# Reading an antibody interface on dCMP deaminase

We begin with an antibody Fv modelled against dCMP deaminase, the enzyme that converts dCMP to dUMP. None of these binders has been made or tested, and every structure and binding effect is computed.

Target: MKDKFINYYMDVAKRTALLSYAEKLKVGSIIVKEDRIISIGYNGTPSGFDNVAEYVLEDGSLKTKDETIHAEMNAISKLAKSSESGFGAVMFITHSPCIQCSKGIYSSGIKEVYYSQEYRDPSGLKFLEKCGIKVERVL

Starting design: VH: QVQLVQSGAEVKKPGSSVKVSCKASGYTFTSYAIHWVRQAPGQGLEWIGVITPSNGNTAYNQKFKGRATITADKSTSTAYMELSSLRSEDTAVYYCARFPLRVRGSPGAGIVWGQGTLVTVSS VL: QIQLTQSPSSLSASVGDRVTITCSASSSNFYLYWYQQKPGKAPKAWIYKDSNLASGVPSRFSGSGSGTDYTLTISSLQPEDFATYYCQQWYSLPATFGGGTKVEIK

This is the structural model for those sequences.
Amino acid sequence: MKDKFINYYMDVAKRTALLSYAEKLKVGSIIVKEDRIISIGYNGTPSGFDNVAEYVLEDGSLKTKDETIHAEMNAISKLAKSSESGFGAVMFITHSPCIQCSKGIYSSGIKEVYYSQEYRDPSGLKFLEKCGIKVERVL
Amino acid sequence: QVQLVQSGAEVKKPGSSVKVSCKASGYTFTSYAIHWVRQAPGQGLEWIGVITPSNGNTAYNQKFKGRATITADKSTSTAYMELSSLRSEDTAVYYCARFPLRVRGSPGAGIVWGQGTLVTVSS
Amino acid sequence: QIQLTQSPSSLSASVGDRVTITCSASSSNFYLYWYQQKPGKAPKAWIYKDSNLASGVPSRFSGSGSGTDYTLTISSLQPEDFATYYCQQWYSLPATFGGGTKVEIK
């Protein structure tokens, strides 16, 4: 994939992140196959829930609700409800995936991951590398 | 011929700032990244940060975040690194280097270094 | 952040000797770069993506390794090879360098 398209798809993922109503962190993800965006996702609560992604703790800090679904899993789950397959696809994520999302990325057949910002926990990136999935940061 | 030409040596007092320039020529400035690296006397190489001139995006070594500011001017094909709140331990040669945008898919090495800029912080 | 541990920190060798320098990474599956630096000069790209020689690098140099363990080898040391060699990764930001290996004449 040429650099101009890598940059373009990462910009789309960043724009997708802005759809998130999460206050703590807005995350966007897209899945690309055969020069097409076949899925998008942002972190948020399921359809039919309120649009509040965090609890406010007693000290005023924010904690992500258990029902808040990560951008990566939202993008992957949409493929499961469609005729599109993630097999051999490329994922662009605004932030590096956690370990649980990385398991979903592997299991969906995604072969490459691009991310923009590192999240604090590197365990997801290490898992993807162990699985032979190509992972690269896009600046 | 690809070339990175840096500004001249500087002597600074503790607490001041320095801004080193890096003029690029012989290639399309917006098709590559500019990395900044320093080397204290007798010491190894230390990465400061990177800029992608095409979109202005940066990343920094956490050690320098808050003190280092990397910029680029596309109209002059020049990158800059500014380091504030200087201390004696910031005495080093500061290098700019052209790198490919990404390791994967890059043809050849693609890396060219500037000549270096000595910054001396006298205490 | 990926740490690079370079060994040895220095070595003394005679012209004609075989020299091996190692670089160990804290994480696998990234590309390794090697630089040569002579006193008072900027580093030069020497080996890129583990094993590829940069333009103009003599064939007595080789790079090998994968995963976490990498080597730079000089099959027959020449007078112009006395320098400091650094390994680097910039696949995962922040980019990091090894501590350097100074190769000196005995």

Residues are numbered sequentially along each chain, without an antibody numbering scheme. In CDR-H2, heavy-chain Val50 and Asn57 rest against target Leu139. In CDR-H3, heavy-chain Arg102 forms a salt bridge with target Asp3, while heavy-chain Arg104 pairs with target Glu112 and Glu136. In CDR-L3, light-chain Tyr91 lies along target Val135 and Glu136, light-chain Ser92 hydrogen-bonds to target Glu118, and light-chain Leu93 meets target Arg137 and Leu139.

## The heavy-chain loops at the target's termini

Our first candidate, heavy-chain N57D, is expected to reduce affinity. The asparagine sits against target Leu139, and with aspartate there the antibody cannot be placed reliably. The side chains are similar in size, so a charge beside the leucine may be the difficulty.

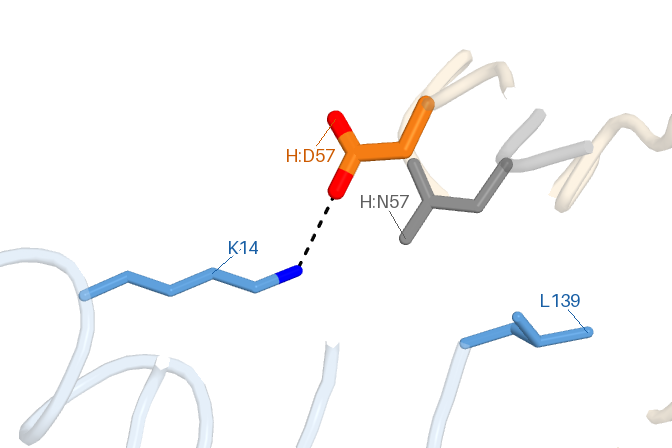
Heavy-chain N57D near target Lys14 and Leu139, with the old side chain gray, the new one orange and target residues blue. Each close-up shows one of several predicted models, with close polar atoms joined by dashes; the text follows the consensus of the predictions, so the two can differ.

Heavy-chain R102S gives a predicted loss. Besides pairing with target Asp3, the arginine hydrogen-bonds to target Asn7 and leans on target Ile6 and Glu136. With serine the binding mode is uncertain, plausibly because a short, neutral side chain can neither span this patch nor complement its acids.

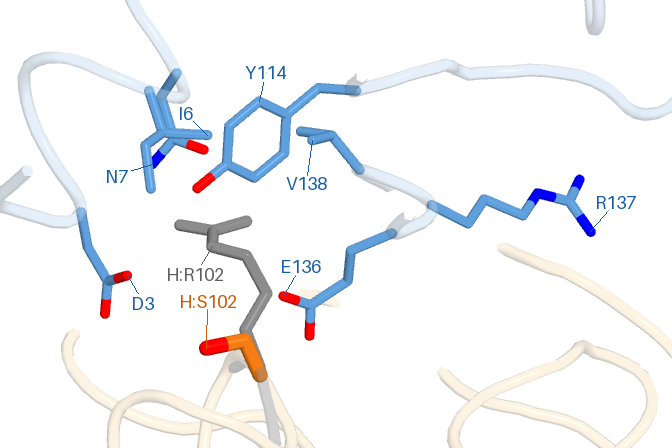
Heavy-chain R102S, overlaid on the earlier pose, with target Asp3, Ile6, Asn7 and Glu136.

Next comes heavy-chain N55G, which underperforms in silico. The asparagine only grazes target Leu139, yet the glycine variant has no dependable pose. So faint a contact hardly explains this, though glycine may loosen the loop.

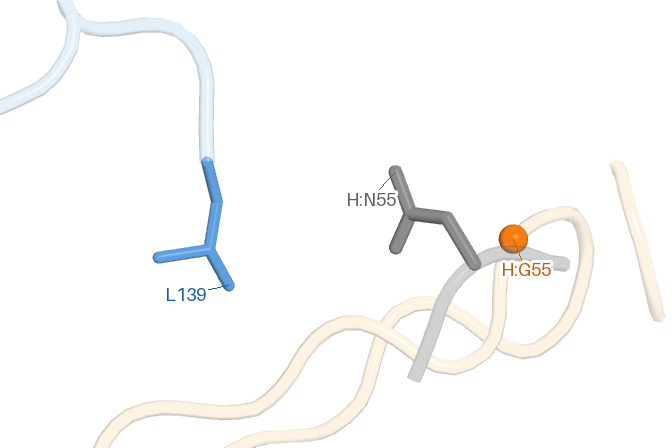
Heavy-chain N55G beside target Leu139.

What about heavy-chain N57Y? It is a poorer predicted binder. Replacing the asparagine on target Leu139 again leaves the placement unresolved. Taken with aspartate, tyrosine suggests that this position prefers something compact and neutral. The starting design remains the best design so far.

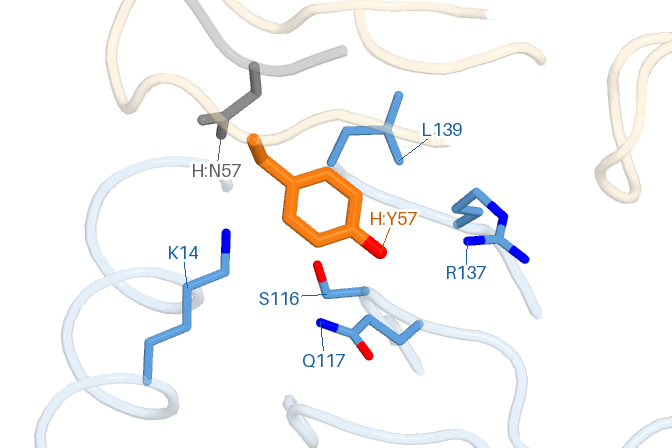
Heavy-chain N57Y with target Lys14, Gln117, Arg137 and Leu139.

## CDR-L1 and its neighbours

Light-chain N29V brings a large predicted gain and is carried forward. Asparagine brushes target Glu129, and valine only brushes target Pro122 and Lys126, but the antibody shifts. Light-chain Ser28 and Phe30 settle onto target Pro122, and heavy-chain Arg102 gains a salt bridge to target Glu136 while losing its hydrogen bond to target Asn7. Heavy-chain Val103 gives up a backbone hydrogen bond to target Glu136, and heavy-chain Arg104 leaves target Lys134. The benefit probably comes from this new seating more than from valine's own contacts.

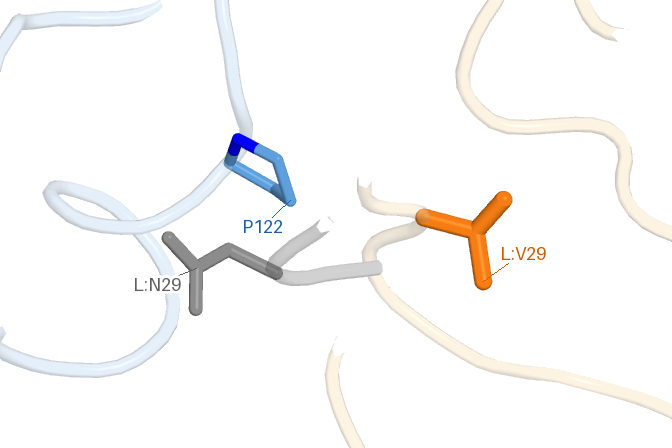
Light-chain N29V near target Pro122, with the old binder overlaid on the new pose.

Combining heavy-chain L101T + light-chain S28R + light-chain Y91F is predicted to be severely damaging. In the best design so far, heavy-chain Leu101 skims target Glu136 and Arg137, and light-chain Ser28 rests on target Pro122. Light-chain Tyr91 nestles among target Tyr115, Glu118, Pro122 and Leu125 and hydrogen-bonds to target Ser96. The variant cannot be positioned with confidence. Losing the tyrosine hydroxyl or crowding the proline with arginine could matter, but we cannot separate the three mutations.

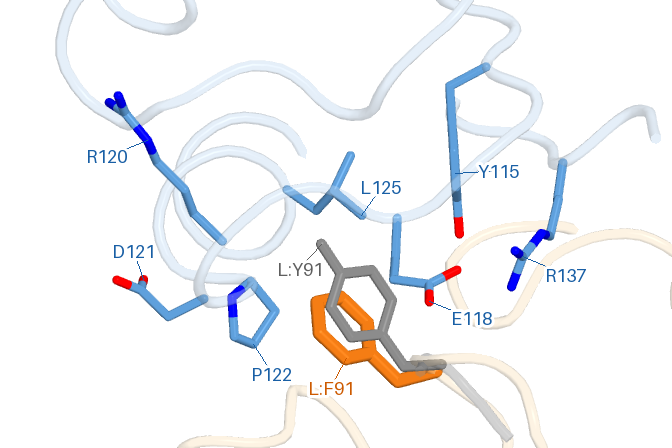
Light-chain Y91F, overlaid on the earlier pose, with target Tyr115, Glu118, Pro122 and Leu125.

Light-chain F30Y is expected to enhance affinity, and it stays. The ring keeps phenylalanine's contacts with target Pro122, Leu125 and Lys126, and the backbone hydrogen bond to that lysine survives. Tyrosine also reaches target Glu129 and hydrogen-bonds to it, while light-chain Trp90 gains contact with target Arg137. The likely lesson is that a hydroxyl can add a polar partner without sacrificing aromatic packing.

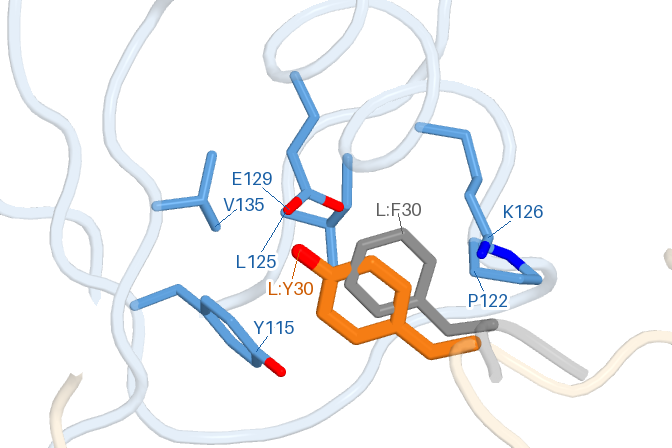
Light-chain F30Y with target Pro122, Leu125, Lys126 and Glu129.

## Around the target's C-terminal strand and adjoining helix

Heavy-chain T52D outperforms the best design so far in silico and takes its place. Threonine scarcely reaches target Leu139, whereas aspartate lies against it, and heavy-chain Ser54 now meets target Asp3. Some light-chain contacts, with target Glu118, Asp121 and Arg137, are lost. Since leucine's side chain offers an acid no partner, a closer fit of CDR-H2 seems the likelier explanation.

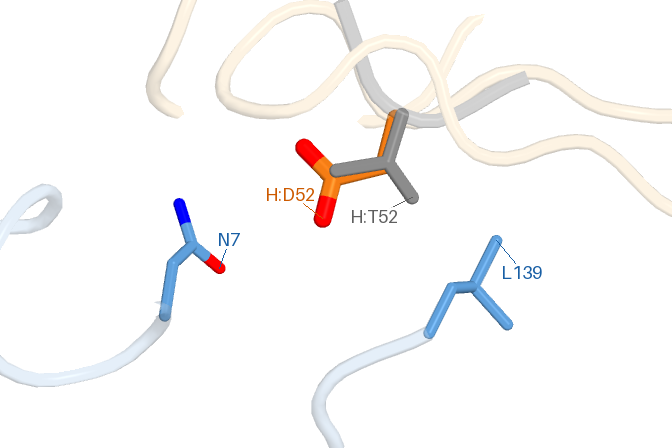
Heavy-chain T52D with target Asn7 and Leu139.

With light-chain V29M we see a large predicted loss, so valine stays. Its glancing contacts with target Pro122 and Lys126 give way to a methionine with no lasting contact. Hydrogen bonds to target Glu129 and Glu136 appear elsewhere, but heavy-chain Ser54 comes off target Asp3, and heavy-chain Asn55 lets go of target Asn7. Compact, branched valine may support a seating that neither asparagine nor methionine does.

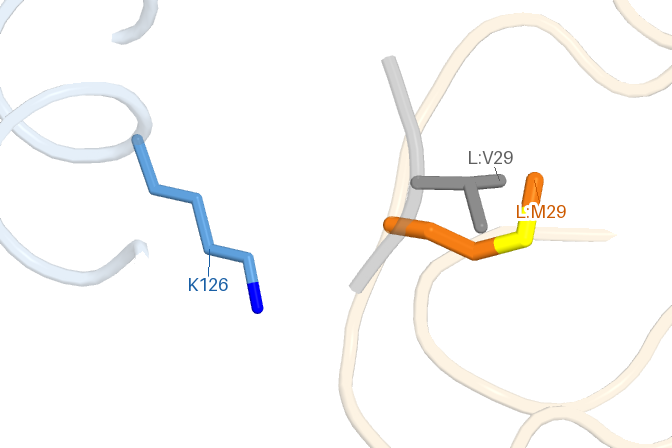
Light-chain V29M near target Lys126, with the old binder overlaid on the new pose.

Light-chain W90D makes a better predicted binder and is kept. Both residues hydrogen-bond through the backbone to target Arg137, and despite the opposite charges, no salt bridge appears. Elsewhere, heavy-chain Arg102 gains contact with target Ile6, light-chain Tyr91 returns to target Asp121, and light-chain Leu93 recovers a backbone hydrogen bond to target Glu118. CDR-H2 gives up some contact with target Asp3 and Leu139. Perhaps removing the bulky ring lets neighbouring residues settle.

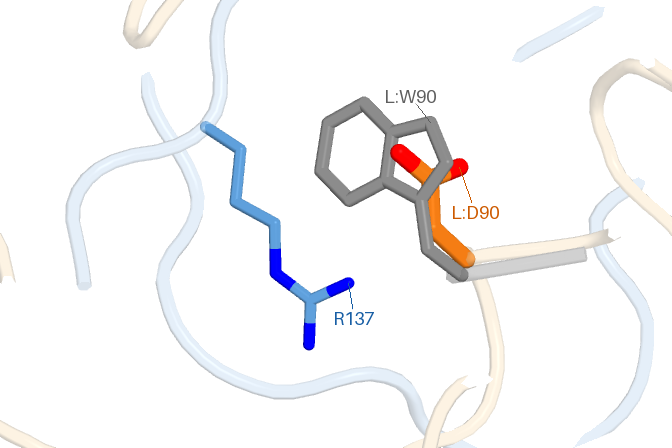
Light-chain W90D beside target Arg137.

Heavy-chain S54T + F99T + V103S is predicted to be advantageous, and all three mutations go forward. Heavy-chain Thr54 keeps serine's hydrogen bond to target Asn7 and adds packing against target Asp3. Heavy-chain Ser103 makes backbone and side-chain hydrogen bonds to target Glu136, which valine merely skimmed. Heavy-chain position 99 has no persistent target contact either way. The added contacts are plausible contributors, but no single mutation can take the credit.

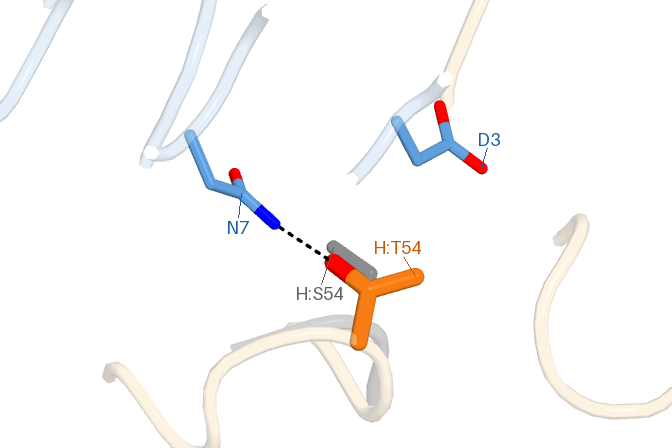
Heavy-chain S54T with target Asp3 and Asn7.

## CDR-L3 and the target loop around Glu118

Light-chain Y91V is expected to reduce affinity and is not kept. Tyrosine lies against target Glu118, Asp121, Pro122 and Leu125, hydrogen-bonding to target Ser96 and the backbone of target Tyr119, Arg120 and Asp121. Valine retains only this position's backbone hydrogen bond to target Arg137, presumably because it lacks both the reach and the hydroxyl.

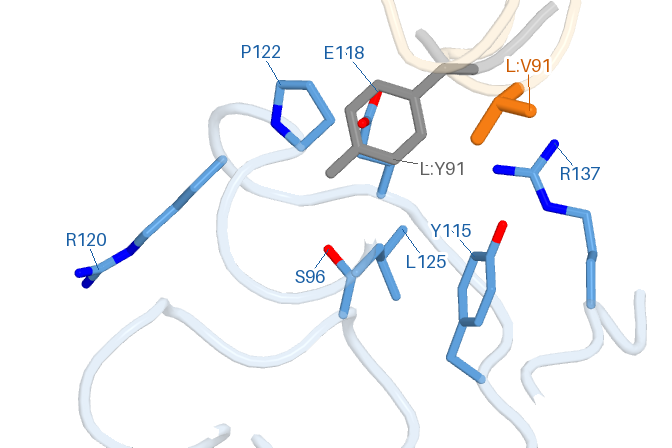
Light-chain Y91V with target Ser96, Glu118, Pro122, Leu125 and Arg137.

For light-chain L93R, predicted affinity is about unchanged, and leucine stays. The backbone hydrogen bond to target Glu118 persists, but leucine's packing against target Arg137 gives way to neighbouring positive charges, and light-chain Ser92 loses its packing against target Glu118. These contacts do not explain the tolerance, though a flexible arginine may soften the repulsion.

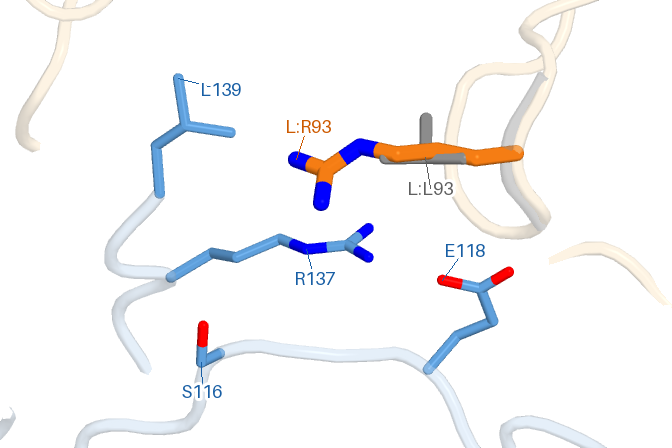
Light-chain L93R with target Ser116, Glu118, Arg137 and Leu139.

Light-chain S92T is predicted to be tolerated, with no clear gain, so serine stays. Serine rests against target Glu118, whereas threonine only grazes it, and heavy-chain Arg102 slips off target Ile6. Neither contact appears decisive.

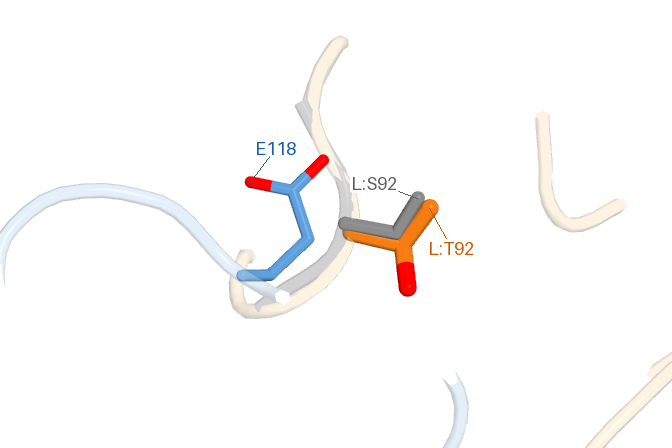
Light-chain S92T beside target Glu118.

## The whole interface

The best design overall carries heavy-chain T52D + S54T + F99T + V103S and light-chain N29V + F30Y + W90D. It is a far better predicted binder than the start, with a confidently modelled interface.

Final design: VH: QVQLVQSGAEVKKPGSSVKVSCKASGYTFTSYAIHWVRQAPGQGLEWIGVIDPTNGNTAYNQKFKGRATITADKSTSTAYMELSSLRSEDTAVYYCARTPLRSRGSPGAGIVWGQGTLVTVSS VL: QIQLTQSPSSLSASVGDRVTITCSASSSVYYLYWYQQKPGKAPKAWIYKDSNLASGVPSRFSGSGSGTDYTLTISSLQPEDFATYYCQQDYSLPATFGGGTKVEIK

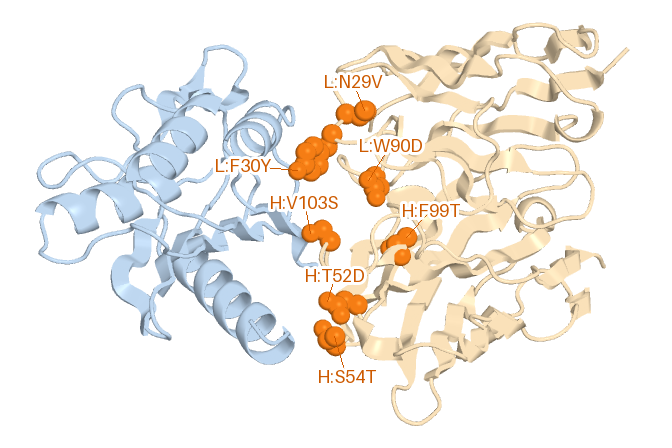
The final complex, with the target pale blue, the binder pale orange and side chains that differ from the start as orange spheres.

So what does this target want? The predictions favor tyrosines at light-chain positions 30 and 91, where the rings cover target Pro122 and Leu125 and the hydroxyls can reach target Glu129 and Ser96, respectively. They also favor compact valine at light-chain 29 and aspartate over tryptophan at light-chain 90, apparently for how the surrounding loops sit. Light-chain 92 and 93 accept the alternatives tried.

On the heavy-chain side, the predictions favor a long, positive arginine at 102 facing target Asp3, with aspartate at 52 and neutral asparagine at 57 against target Leu139. Small polar residues at heavy-chain 54 and 55 engage target Asn7, and serine at heavy-chain 103 engages target Glu136, although the mutations at 54 and 103 are supported only as part of a group.

The changes to avoid, by these predictions, are trimming heavy-chain Arg102 or light-chain Tyr91, placing an acid or a large ring at heavy-chain 57, and putting glycine at heavy-chain 55 or methionine at light-chain 29. Even a residue that hardly meets the target can influence how the whole antibody is predicted to sit.